Researcher: The target is the sulfurtransferase complex subunit TusC from Oceanospirillales.

Target sequence: MMSEQRILIIVRHPPIGSSWVREALEAALVGAALGQSISLLFMGEGVLALLPDQQTGPLGQKGTGAMIDVLPLYDIEQIHVDQESLERLGLRQEQLNCETRLASPVNLITQHDLVLNF

Starting nanobody, numbered sequentially like the target: QVKLEESGGGSVQTGGSLRLTCAASGRTSSIDIMGWFRQAPGKEREFVSGIEWSDGNTGYADSVKGRFTISRDNAKNTVDLQMNSLKPEDTAIYYCAAFDLSVPINYFSDANYWGQGTQVTVSS

In silico complex, binder last:
Amino acid sequence: MMSEQRILIIVRHPPIGSSWVREALEAALVGAALGQSISLLFMGEGVLALLPDQQTGPLGQKGTGAMIDVLPLYDIEQIHVDQESLERLGLRQEQLNCETRLASPVNLITQHDLVLNF
Amino acid sequence: QVKLEESGGGSVQTGGSLRLTCAASGRTSSIDIMGWFRQAPGKEREFVSGIEWSDGNTGYADSVKGRFTISRDNAKNTVDLQMNSLKPEDTAIYYCAAFDLSVPINYFSDANYWGQGTQVTVSS
């Protein structure tokens, strides 16, 4: 109650060309290590972070793929992806390199105490 | 900045209907979600319904699902909440709220923009 917050981390920026995805994943791992309840929502170009390395380019995947792989070890299992964002980019959920659930921002935001946007 | 103005509140008997409207003005292109919250006396403000601005996806609190319908008006920058089958427990001040998800940090209970609120009273 006073010690645990439900935190939603939204990843909106692509994995290539910036450190936004890495920073989002770092925040997620730190929050979980500190005992917070962490959920992730990938939307916009952020969904590209969930593709296999060959599809997103070499520099954007260095370190972020490994960070995504360790999320379950930190009990981060609520990984969501926005369906509208997948459709806009011509992607299907089956192409993603981790287990995700389809969700929309309006339904997820109402279930959390704090929202961080990357 | 964005300004939100609510209208349509009032008093109705149990089983009645009311329609709330929220008009947004100012820099409305930054809005990702608009919706409604309510606060009854002595209780915390709670989510009622929301709609995604770009694709029209909707969300509802369990307590209002099936009775309330949120919609975007074809008139620019308005959101309506149609409230049917009203109950005394729906009595509250209803607030329009807007979220800008480009802002790095949002607290859900503290949306980026709030209206002044409109009273809804349902008598038994």

Modeller: All structures and binding changes here come from computer prediction, not laboratory measurement.

Researcher: If N57T/P104F were built, would it beat the starting design?

Modeller: Probably not; it is predicted to fall short. In CDR2, Thr57 stays as loosely engaged as asparagine. In CDR3, Pro104 makes a backbone hydrogen bond with target Asn117, whereas phenylalanine only grazes that residue and Leu116. Proline's ring may hold the loop in shape for this bond.

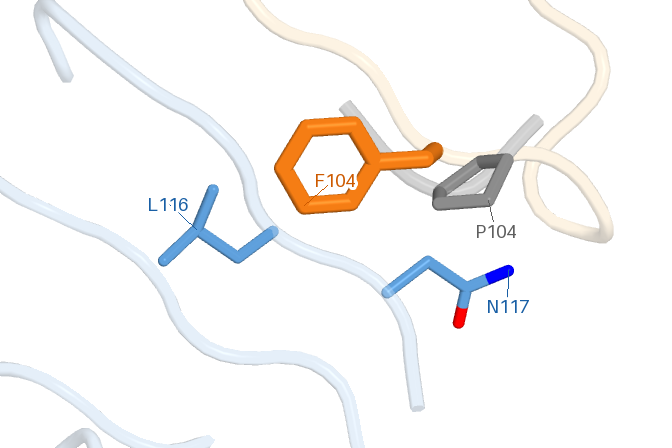
P104F beside target Leu116 and Asn117, with the old side chain gray, the new one orange and target residues blue. Dashes in these pictures mark polar contacts in a single prediction; a bond that most other predictions lack is treated as absent in the text.

Researcher: Is it correct to say that E52F/N57S/I105V outperforms the baseline?

Modeller: No, its predicted binding is far worse, with no reliable placement on the target. Glu52 in CDR2 normally hydrogen-bonds to target Ser104 and the Val106 backbone, which phenylalanine's side chain cannot do. Valine also shortens CDR3's Ile105, which rests against target Leu116. Either could matter, and the swap at the loosely held 57 cannot be judged separately.

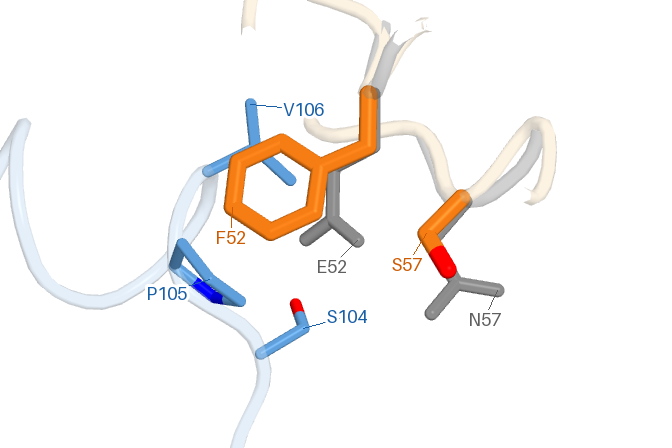
E52F and N57S laid onto the earlier pose, near target Ser104, Pro105 and Val106.

Researcher: Is G59S/L101P a weaker or stronger partner?

Modeller: Much weaker, the prediction suggests, and its pose is uncertain. CDR2's Gly59 has little contact to lose, but CDR3's Leu101 nestles against target Ile10 and Ile109 and hydrogen-bonds through its backbone to Arg12. Proline has less reach and no backbone NH, making it the likelier culprit.

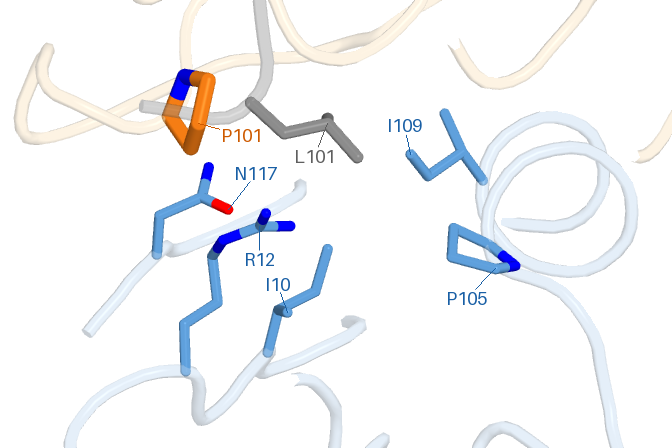
L101P with target Ile10, Arg12, Ile109 and Asn117.

Researcher: Is G50A/P104I/I105L harmful or helpful?

Modeller: Very harmful in the prediction, again without a dependable pose. Alanine adds a methyl to CDR2 near target Val106. The other changes alter the CDR3 residues that meet the target's strand at Leu116 and Asn117. Staying hydrophobic is evidently not enough, perhaps because the loop's shape matters.

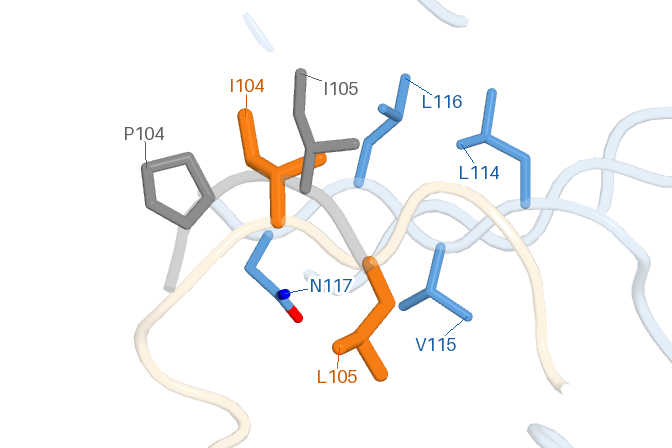
I105L and P104I laid onto the earlier pose, along target Leu114 to Asn117.

Researcher: Following N57P/G59A, how does binding compare with the baseline?

Modeller: It is predicted to be far better, and this becomes the baseline. Both CDR2 positions previously just skimmed the target. Now Pro57 sits against target Ser104, and Ala59 against Val106 and Asn107 in the adjoining helix. These compact side chains plausibly fill gaps and stiffen the loop, though their shares are unknown.

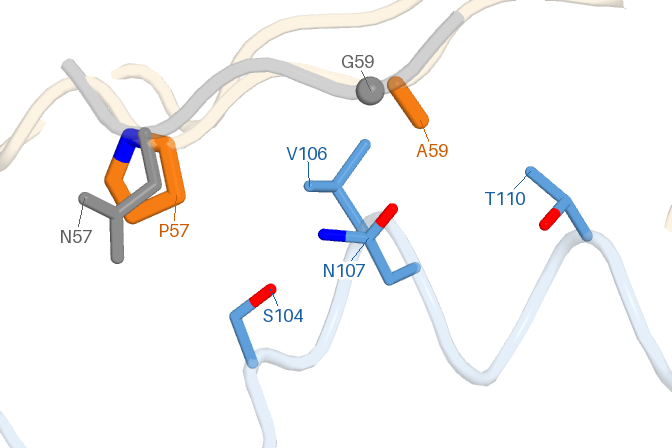
G59A and N57P with target Ser104, Val106 and Asn107.

Researcher: Would G50L/N106I/Y107R beat that baseline if built?

Modeller: Most likely, yes; predicted binding improves, so all three changes carry forward. Leu50 reaches target Val106, which glycine hardly could, and covering that hydrophobic side chain may explain the gain. In CDR3, Ile106 keeps the backbone bond to target Val115 but gives up asparagine's packing there and its hydrogen bond to Asn117. Arg107 leans on target Leu114, as tyrosine did.

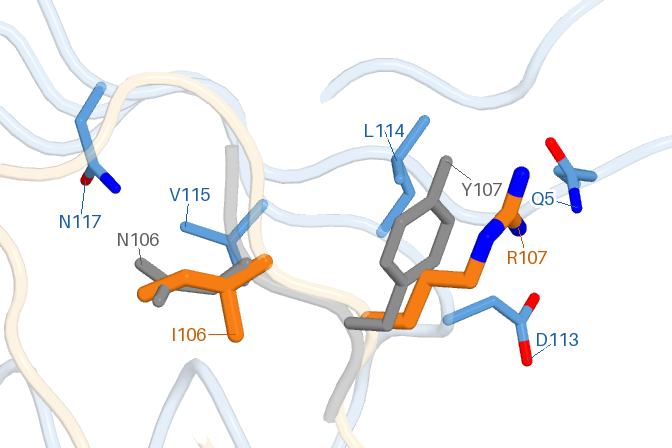
N106I and Y107R with target Leu114, Val115 and Asn117.

Researcher: Is it fair to say E52H/P57R/F99M outperforms the baseline?

Modeller: No, it is expected to underperform badly. His52 still touches target Val106 but loses glutamate's hydrogen bonds. Arg57 trades proline's fit against target Ser104 for a salt bridge with Asp82. In CDR3, Met99 largely lets go of target Ile109, which phenylalanine covered. The new charge pair apparently cannot repay these losses around the helix.

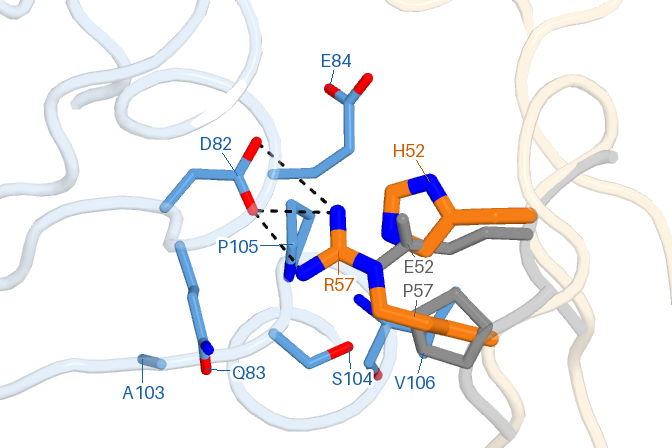
P57R and E52H with target Asp82, Ser104, Pro105 and Val106.

Researcher: Does V103L/F108L make a weaker or stronger partner?

Modeller: Weaker, by the prediction. Both changes lie in CDR3. Position 103 loses its backbone hydrogen bond to target Asn117. Phe108 lies across target Ile109 and Thr110 and pairs with the Asp113 backbone, while leucine keeps only Thr110. The loop seems to loosen on both strand and helix.

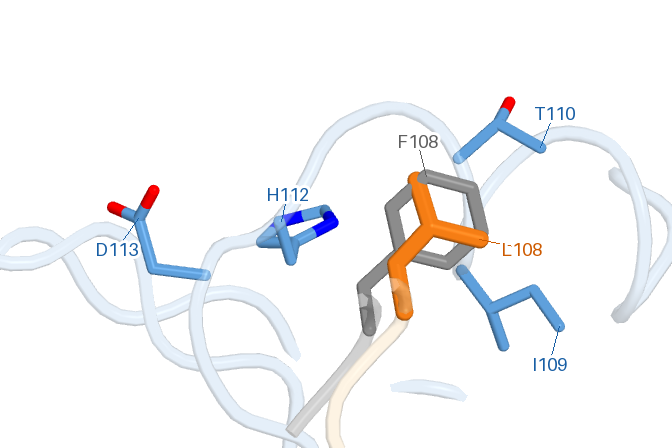
F108L with target Ile109, Thr110 and Asp113.

Researcher: Does D55G/I106F harm or help?

Modeller: It is predicted to help, and becomes the baseline. Asp55 in CDR2 forms a salt bridge with target Arg88 but sits near the acidic Asp82 and Glu84, so glycine removes both the bridge and a likely repulsion. Phe106 keeps the backbone bond to target Val115 and adds packing against it. The binder's Leu101 also settles against target Arg12 and Met43.

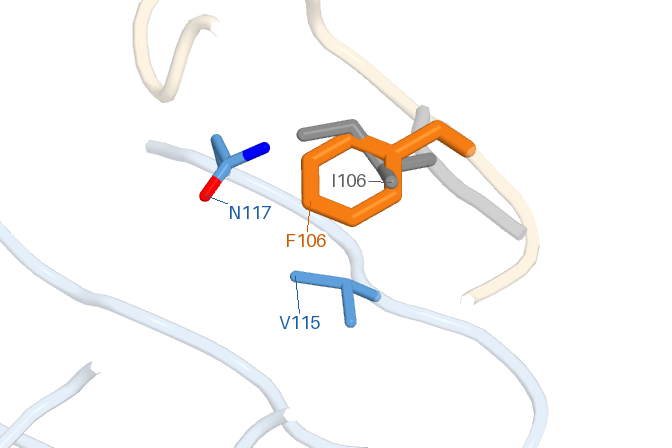
I106F beside target Val115 and Asn117.

Researcher: After P57S/F106I, how does the binder compare?

Modeller: Its modelled binding is worse. Serine gives up proline's close fit with target Glu84 and Ser104, and the binder's Leu50 and Glu52 loosen their hold on target Val106. Isoleucine retains the backbone bond to target Val115 without the ring's packing. That supports both proline and phenylalanine, without separating them.

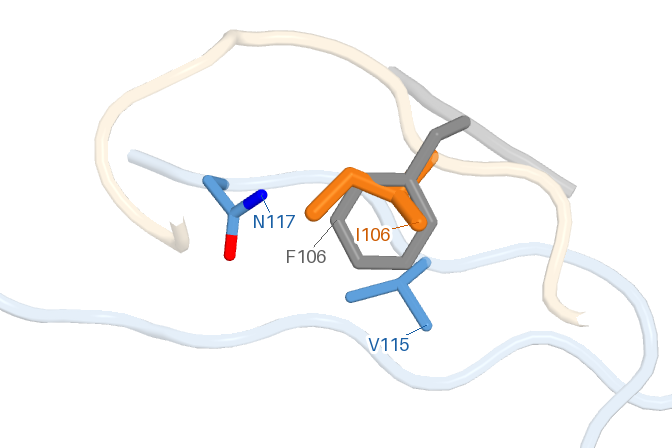
F106I beside target Val115 and Asn117.

Researcher: Assuming S102G/F108V were built, would it beat the baseline?

Modeller: Probably not; the prediction puts it behind. CDR3 position 102 only brushes target Arg12 either way. Val108 leaves target Thr110, but keeps Ile109 and the Asp113 backbone bond and gains contact with His112 and Asp113. The contacts alone don't explain the drop; a lost ring or a floppier loop might.

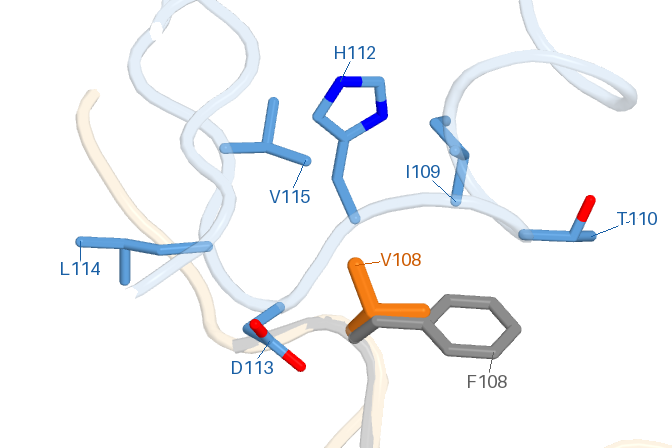
F108V with target Ile109, Thr110, His112 and Asp113.

Researcher: Is it correct that T58Q/F106E outperforms the baseline?

Modeller: No, its computed binding is far poorer. CDR2 position 58 remains peripheral. Glu106 loses both the packing and the backbone bond with target Val115, which now pairs with the binder's Ile105. The bonds from the binder's Val103 and Pro104 to target Asn117 disappear too. A charge facing this hydrophobic strand probably pushes CDR3 out of register.

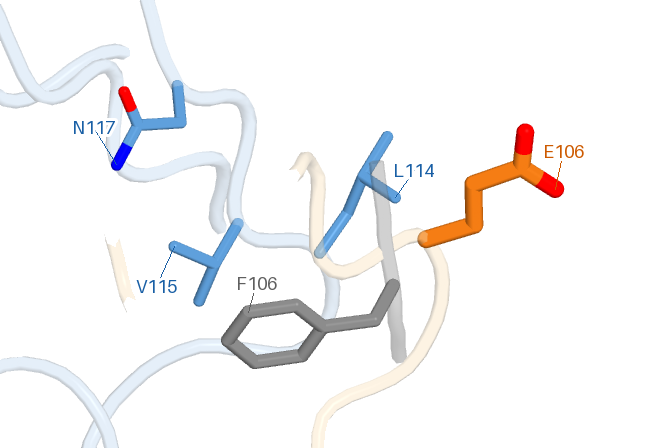
F106E with target Leu114, Val115 and Asn117.

Researcher: Is I105L/R107G a weaker or stronger partner?

Modeller: Much weaker, as modelled. Ile105 lies against target Leu114 and Leu116, but leucine moves to Val115 and bonds with its backbone. Gly107 replaces arginine's hydrogen bond to target Gln5 with a backbone bond to Asp113. The binder's Pro104 also releases target Asn117. This looks like another slip in register that new bonds fail to offset.

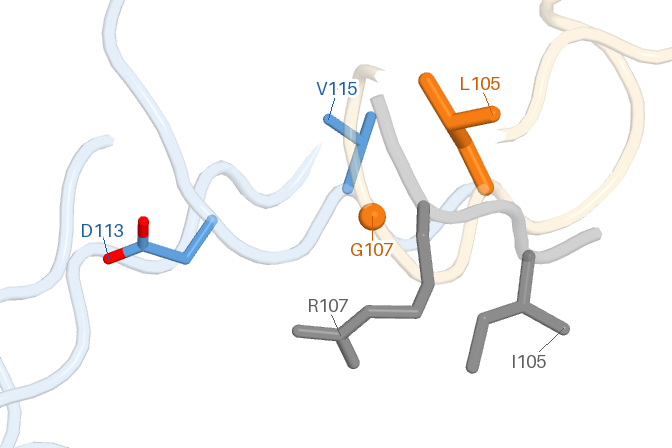
I105L and R107G near target Asp113 and Val115, with the old binder laid onto the new pose.

Researcher: Is S54Q/G55A harmful or helpful?

Modeller: Neither, apparently; predicted binding is about level, so the baseline stays. Ser54 is marginally near target Glu84, and glutamine finds no lasting partner. Ala55 touches Glu84 more than glycine does, with no net benefit. This tip of CDR2 seems tolerant of these uncharged swaps.

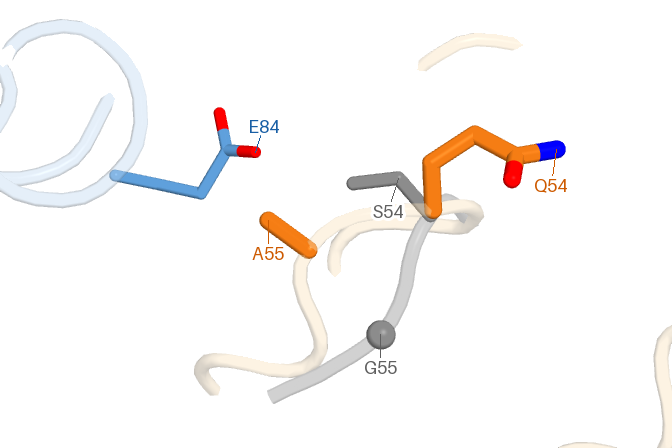
G55A and S54Q near target Glu84.

Researcher: Following P57S/F106V/F108I, how does binding compare?

Modeller: It is predicted to be far worse. Ser57 again slackens contact with target Glu84 and Ser104. Val106 in the binder keeps only the backbone bond to target Val115, while Ile108 keeps target Ile109 and Thr110 but loses the Asp113 bond. The binder's Leu101 also withdraws from target Ile10, Arg12 and Met43, so the smaller side chains may unseat the wider loop.

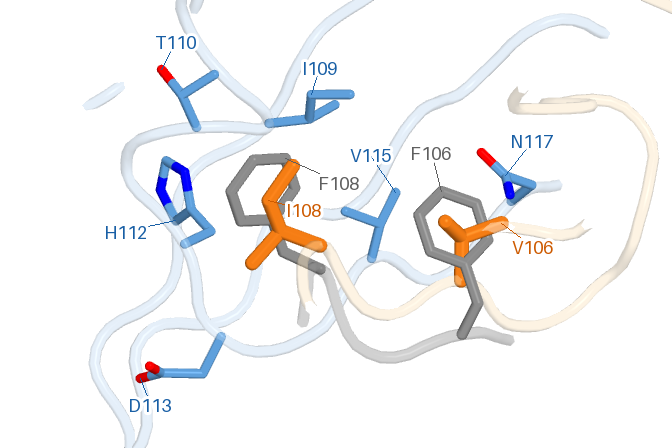
F108I and F106V with target Ile109, Thr110, Asp113 and Val115.

Researcher: Which design is best overall?

Modeller: The one from step nine, carrying G50L/D55G/N57P/G59A/N106F/Y107R. It has a confidently modelled interface and far better predicted binding than the start.

Final sequence: QVKLEESGGGSVQTGGSLRLTCAASGRTSSIDIMGWFRQAPGKEREFVSLIEWSGGPTAYADSVKGRFTISRDNAKNTVDLQMNSLKPEDTAIYYCAAFDLSVPIFRFSDANYWGQGTQVTVSS

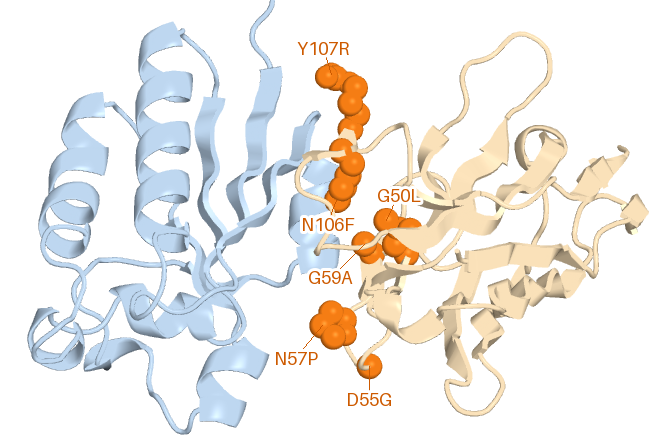
The whole final complex, with the target pale blue, the binder pale orange and side chains that differ from the start as orange spheres.

Researcher: What does this target want from a binder?

Modeller: The predictions favor a grip on two surfaces, though every step combines changes, so individual preferences are inferences.

Along the target's Leu114 to Asn117 strand, they favor a CDR3 held in register by backbone bonds from Val103, Pro104 and Phe106, with Phe108 bonding to target Asp113 just before it. The binder's Ile105 covers target Leu114 and Leu116, Phe106 covers Val115, and Leu101 fits against Ile10, Arg12 and Met43. Binder Arg107 reaches target Gln5.

Around the target's Pro105 to Thr110 helix, they favor hydrophobic cover from the binder's Ile33, Phe47, Leu50, Phe99 and Phe108, compact Pro57 and Ala59, and a hydrogen-bonding Glu52. Binder position 55, near target Glu84, appears to suit a small, uncharged residue.

In the binder, they argue against acid at 106, proline at 101, losing proline at 57 or 104, and replacing Glu52. Even conservative swaps of Ile105 or Phe108 accompany weaker predicted binding.